Side-chain swaps in a minibinder against a DUF2087 domain

The binder covers a mixed surface of its target, a DUF2087 domain-containing protein from Gammaproteobacteria, where helices, strands and loops meet. It is a 72-residue minibinder made of two helices joined by a loop. All structures and effects on binding described here are predicted by computation, and none is measured.

Target sequence: MTALEEAEDLLRKLLRPGRLQGFPSHPDRRDTVLAVAAGALMRRHPYGEKEINELLIDWLKSVRARIDHVTLRRRMVDCGFLKRTRDGSRYLLNYGRVAGVLGDPAPRVDAGVILANARHRTTRT

Starting binder sequence: QSEARRRRRRRARLHQELEALLETRRAIRAEGAGSLYAPFYSPRELEREIRETARAIRREERAARRERRRQQ

Structure prediction before any mutation:
């Protein structure tokens, strides 16, 4: 099974309740979720704090998460998916970390579509 | 053997990460303060990440050898 297929399978399981309820405690599963979230960001683009916050808020909305964007951003920095300047003013996607989890080139994994499909299966039955 | 497959995947991930770190180091060395990456990496922290990633690769290689011996 490819890294993409494993990431999609994990997200289907995590999103089955109709929302992302939290980060997995297992490091491999947590890293997959963070890499998928990081996939919404452009490579080689220094984000300002407001700019990256808006993108993370949008992503969290797409998976109906109850996690706030500051918590997500901090977790992404701590786990190495984002790099931050010393003064905290700019953020850069760590593409090597994302590609390490999802493969290179890193595929786009649309967690919002996966959630929508999971909600359709639940309502149809 | 799902454990062997997971270990191979983890090693591949670590190699990908190491290559990206080495590429980042090369870019900073070549471009200096003008590099896109320079404001985001301290030299000390970048070298530590490279060492830690290389160590993780060696640990996974040793674990893979131990697993193969147990299965023989």

Each mutant is compared with the template, the best design up to that point, which is initially the starting binder.

F40L gives a large predicted loss. In the template, Phe40 of the binder's loop lies against target Lys83, Arg84, Thr85, Arg90, Tyr91 and Leu92. The mutant cannot be placed reliably, which suggests that leucine, though hydrophobic, covers this patch less well than a flat ring.

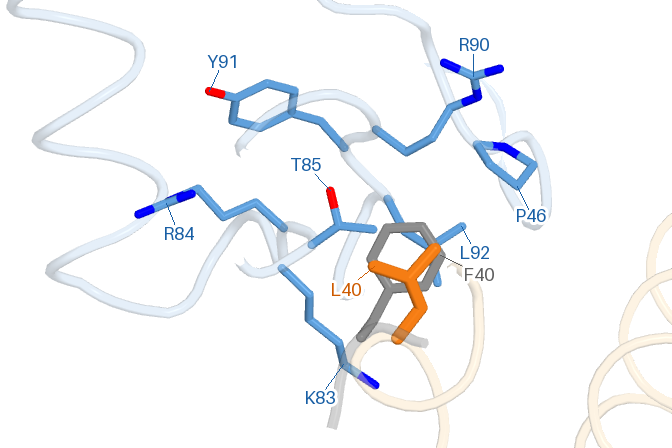
F40L near target Lys83, Tyr91 and Leu92, with the old side chain gray, the new one orange and target residues blue, as in all close-ups. Here and below, any dashes link polar atoms that lie close in one sampled model; some don't hold up in repeat predictions, and the text doesn't count them.

F40M is also strongly disfavored by the calculation. Methionine is long and flexible where phenylalanine is broad and rigid, and its position on the target remains uncertain. Greasiness alone seems insufficient here.

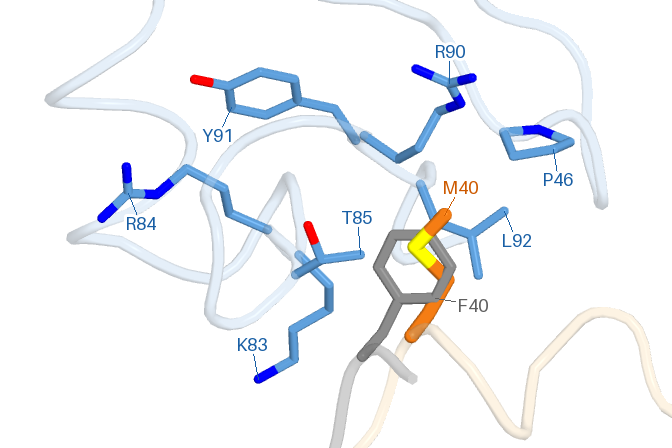
F40M beside target Lys83, Thr85 and Leu92.

With E17H+A20M+E49H the result is a predicted loss. The histidines replace acids that form salt bridges, Glu17 in the first helix with target Arg97 and Glu49 in the second with target Lys83. Methionine adds bulk where Ala20 grazes target Gly96. No dependable pose emerges, and the swaps cannot be judged separately.

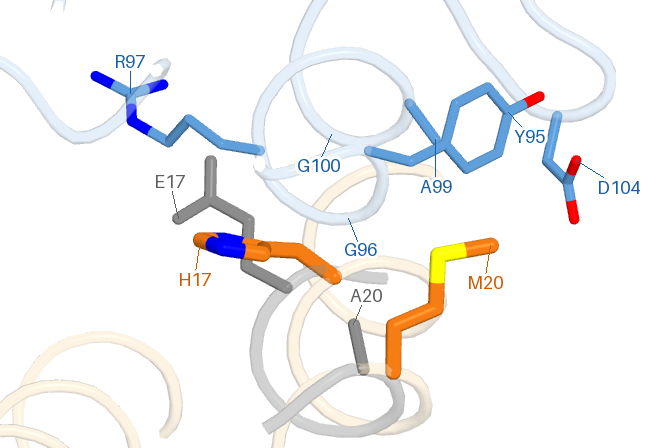
E17H and A20M near target Gly96, Arg97 and Gly100.

Y41A brings a large predicted loss. Tyr41 of the binder's loop rests on target Lys83, and without it the binding geometry becomes uncertain. Aromatic rings can lie along the hydrocarbon stem of a lysine, which alanine is probably too small to cover.

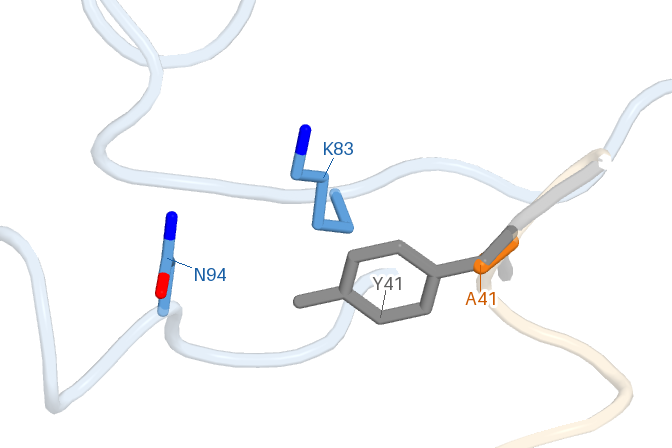
Y41A near target Lys83 and Asn94, with the mutant superposed on the template's pose.

R10K leaves the prediction essentially unchanged and is not retained. Arg10, in the first helix, forms a salt bridge with target Asp28, whereas lysine finds no lasting partner. That bridge appears to contribute little.

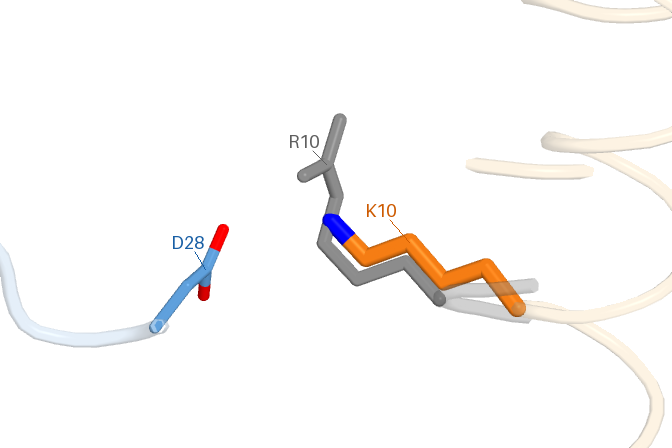
R10K and target Asp28.

The calculation strongly disfavors F40Y. Tyrosine keeps the ring that lies on the target's Lys83 and Leu92 patch and adds only a hydroxyl, yet no reliable pose results. The site may lack room or a partner for that polar tip.

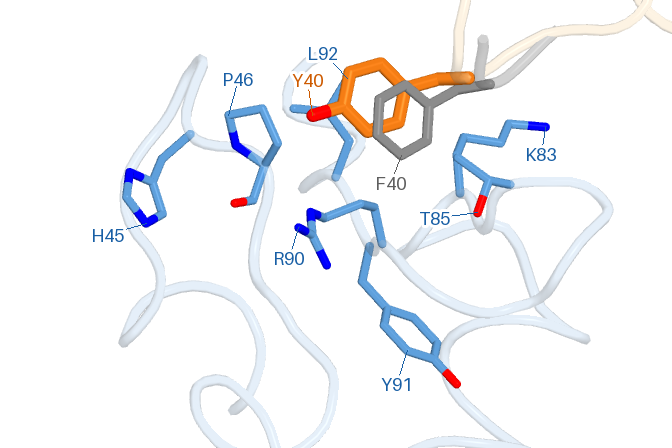
F40Y near target Pro46, Lys83 and Leu92, with the mutant superposed on the template's pose.

R13Q+L36I+E45G produces a predicted gain and becomes the template. Gln13 sits against target Gly100, as the arginine did. In the loop, Ile36 keeps leucine's contact with target Arg44 but leaves Pro46 and Leu92, while position 45, in the second helix, has no persistent contact before or after. Binder Tyr37 gains a hydrogen bond to target Arg44, and Phe40 extends to target Pro46. The loop may be better seated, but no single swap can be credited.

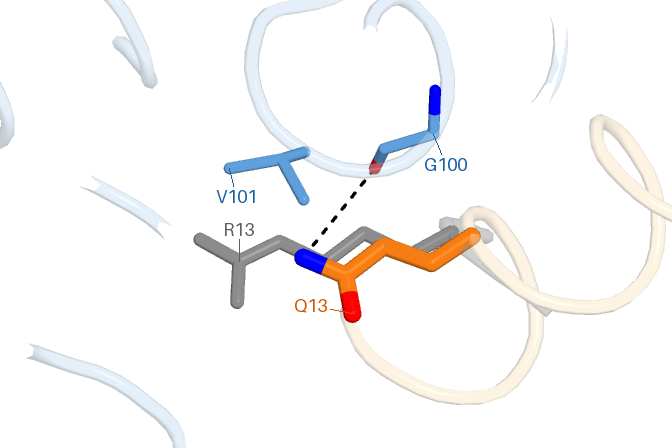
R13Q beside target Gly100 and Val101.

E49D is disfavored by the calculation. Aspartate keeps the charge but is one methylene shorter, and the salt bridge with target Lys83 dwindles to a marginal touch. Binder Tyr37 also loses its hydrogen bond to target Arg44. The acid apparently needs glutamate's reach.

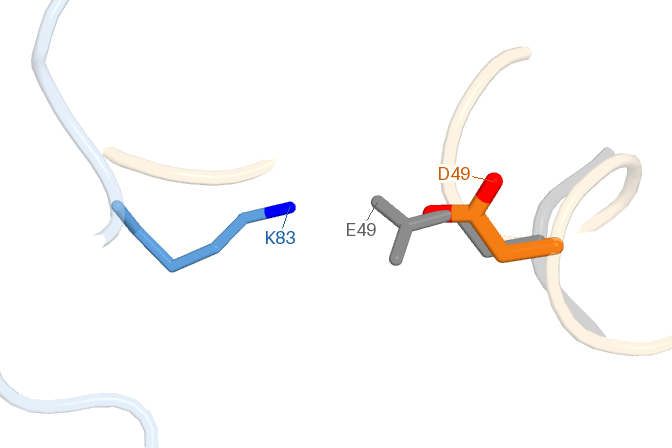
E49D and target Lys83.

A predicted loss follows from E17K. Glu17 lies against target Arg97 and pairs with its charge, while lysine holds no stable contact. Putting a positive charge beside an arginine plausibly turns attraction into repulsion.

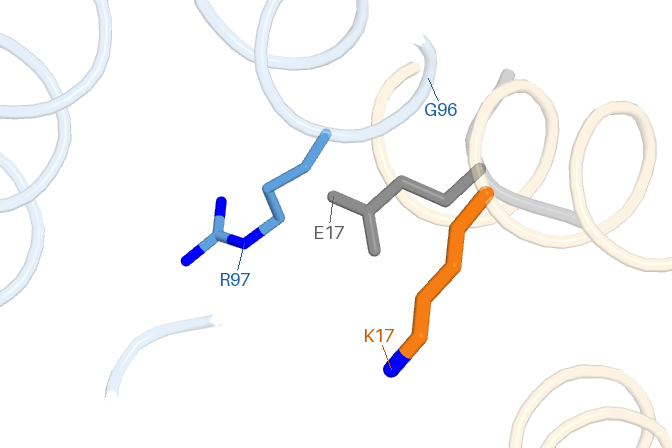
E17K beside target Gly96 and Arg97.

Y41F likewise gives a predicted loss. Phenylalanine still rests on target Lys83, so the contacts do not explain the difference. The hydroxyl seems to matter, although its role is unclear.

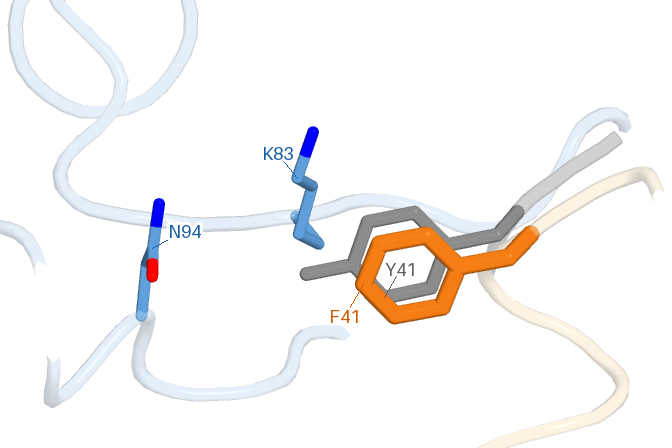
Y41F near target Lys83 and Asn94.

For Y41E the predicted loss is large. The binder takes a different pose, in which Glu41 forms a salt bridge with target Arg44 instead of covering Lys83. The new charge pair seems a poor exchange for the arrangement that tyrosine supports.

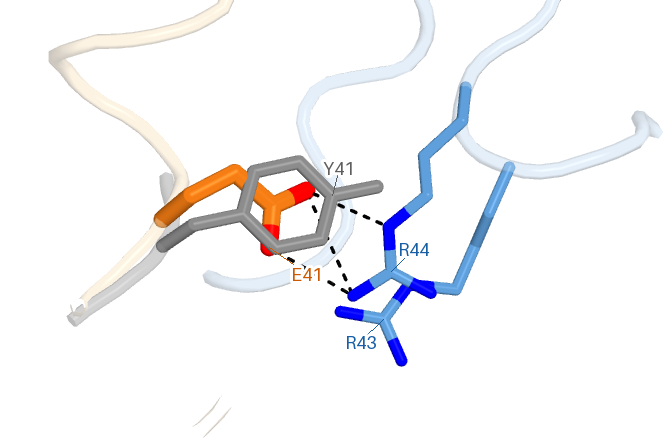
Y41E near target Arg43 and Arg44, with the template superposed on the mutant's pose.

Q16A+F40L+R70A is strongly disfavored by the calculation. Alanine removes the side chain of Gln16, which lies on target Ala99 and Gly100 and hydrogen-bonds to Asp104, while Arg70 in the second helix has no regular partner. The mutant cannot be positioned with confidence. F40L had this effect alone on the earlier template and could suffice to explain it.

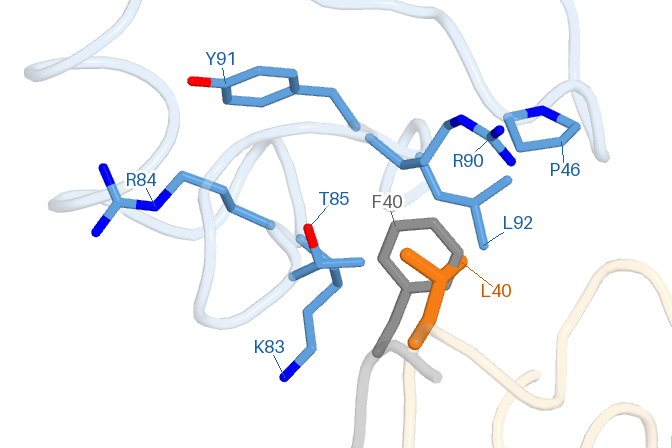
F40L among target Pro46, Lys83, Tyr91 and Leu92.

R9S+I36M+E49R leads to a large predicted loss and an unresolved pose. It removes the salt bridge from Arg9 to target Glu6, replaces the branched side chain on target Arg44, and reverses the charge facing target Lys83. Repulsion at the lysine is a likely contributor, though it is not isolated.

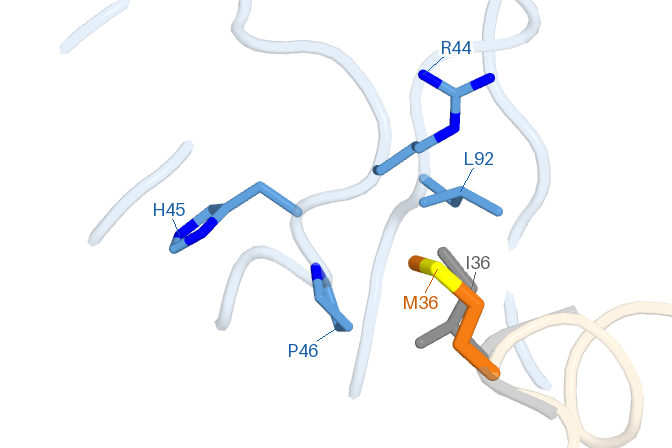
I36M near target Arg44, Pro46 and Leu92.

The calculation also strongly disfavors Q16E+I36V+E49D, which has no trustworthy pose. Glu16 puts an acid where glutamine bonds to target Asp104, valine shortens the side chain on target Arg44, and Asp49 repeats a swap already disfavored alone. Any of them may contribute.

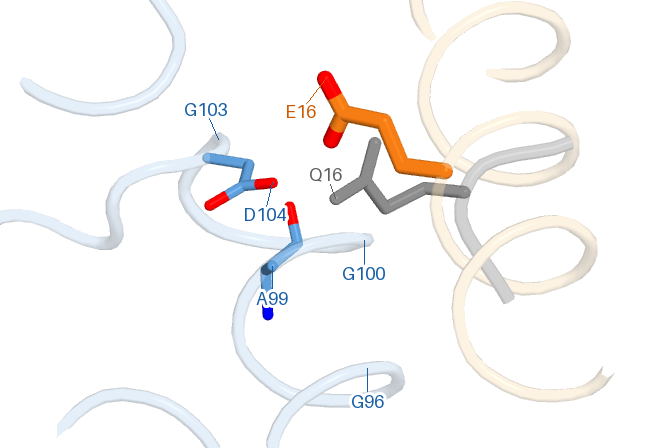
Q16E near target Ala99, Gly100 and Asp104.

A20D yields a large predicted gain and is carried into the template. Where alanine only brushes target Gly96, aspartate forms a salt bridge with target Arg43 and a hydrogen bond with Arg44 involving the backbone. A short acid appears well matched to this basic loop. The first helix also resettles: Arg5 takes over the bridge to target Glu6, Arg9 meets Gly100 and Gln13 meets Gly96. Gln16 leaves Gly100, and Glu17 no longer lies on Arg97.

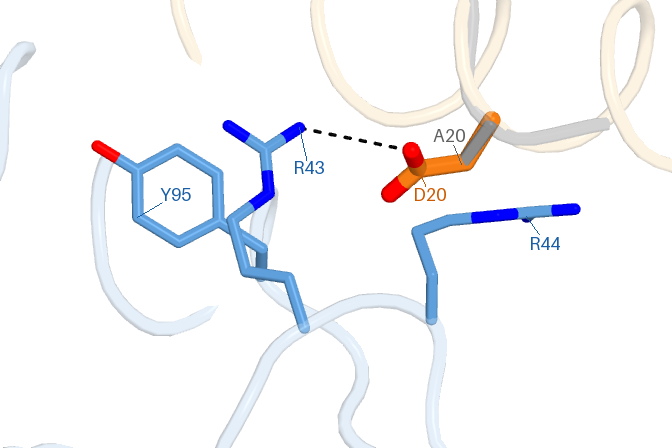
A20D near target Arg43, Arg44 and Tyr95, with the template superposed on the mutant's pose.

F40W carries a large predicted loss. Tryptophan keeps most of phenylalanine's contacts and adds a hydrogen bond to the backbone of target Lys83, but loses Arg84. Elsewhere, binder Asp20 trades its backbone hydrogen bond with target Arg44 for a salt bridge, Glu19 pairs with Arg43, and Gln13 leaves Gly100. The larger ring may push the binder out of register, despite the new polar contacts.

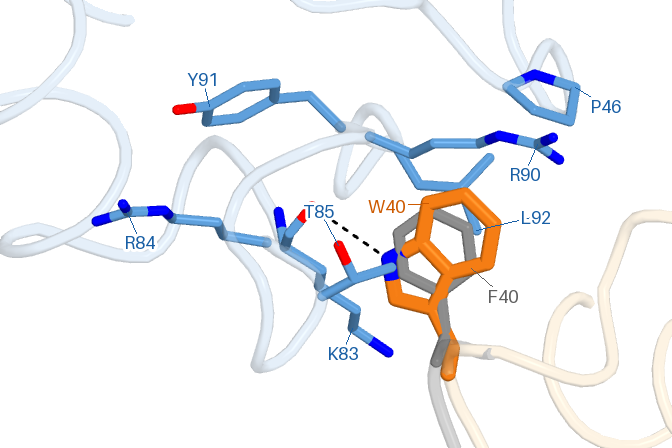
F40W among target Pro46, Lys83, Arg84 and Leu92.

E17Q+I36K+Y41L is heavily disfavored by the calculation. It neutralizes Glu17, now hydrogen-bonded to target Asn94, places a charge where Ile36 now lies on target Pro46, and removes the ring on target Lys83. No convincing pose is found. The result fits the other swaps of Tyr41 but cannot be assigned to that position alone.

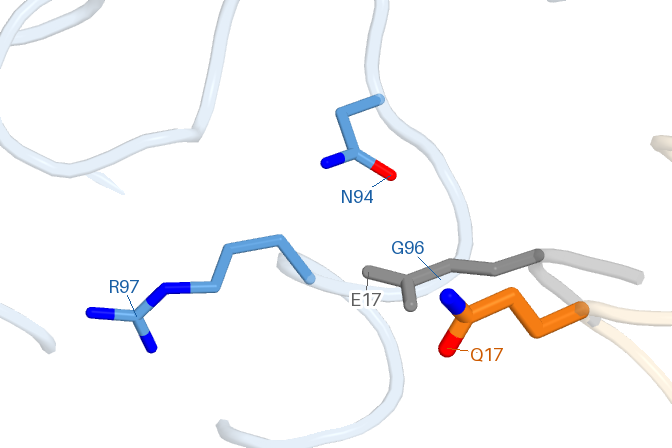
E17Q near target Asn94, Gly96 and Arg97.

E23D is favored by the calculation and is kept. Glu23, in the first helix, lies against target Arg44, which the shorter aspartate hardly reaches. Binder Gln16 gains a backbone hydrogen bond with target Arg43, while Tyr37 loses a hydrogen bond to Arg44. The shorter acid may give the helix room to settle, but the contacts do not clearly account for the gain.

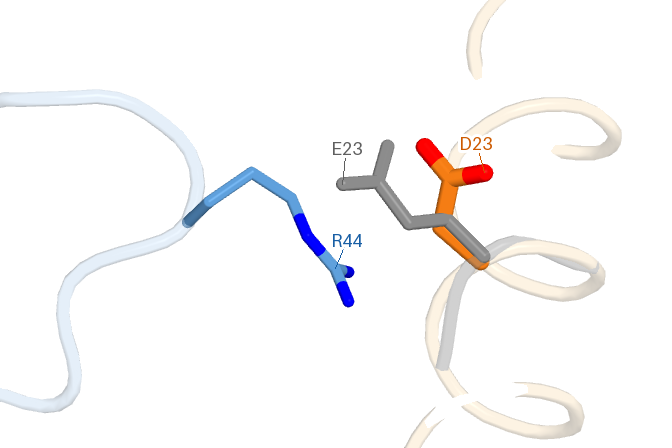
E23D and target Arg44.

The best design overall therefore carries R13Q+L36I+E45G+A20D+E23D. It shows a large predicted gain over the starting binder, and its interface is modelled with confidence.

Final binder sequence: QSEARRRRRRRAQLHQELEDLLDTRRAIRAEGAGSIYAPFYSPRGLEREIRETARAIRREERAARRERRRQQ

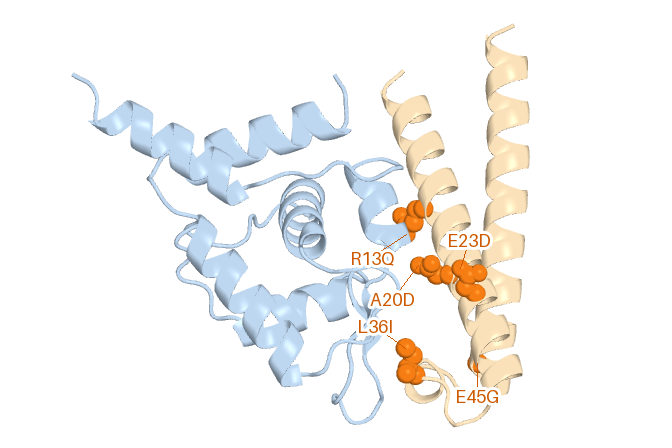
The final complex, with the target pale blue, the binder pale orange and the side chains that differ from the start shown as orange spheres.

The predictions favor a binder that holds both the target's strands and its arginine loop. On the strands, they call for phenylalanine at binder position 40, lying on the patch around target Lys83, Tyr91 and Leu92; the aliphatic and larger aromatic replacements tried are all strongly disfavored. Target Lys83 is best served by tyrosine at 41 and by glutamate, with its full reach, at 49. Nearby, binder Ile36 and Tyr37 cover target Pro46, and Tyr37 bonds to the backbone of Arg44 in the final model.

At target Arg43 and Arg44, the calculation favors aspartate at binder position 20, the largest predicted gain from a single swap, and aspartate over glutamate at 23. Along the same helix, Gln13 lies against target Gly96 and Gly100, Gln16 bonds to Arg43 and Asp104, and Glu17 bonds to Asn94, although the glutamines are never varied alone. The changes to avoid are replacing either Phe40 or Tyr41, shortening Glu49 and putting a positive charge at 17.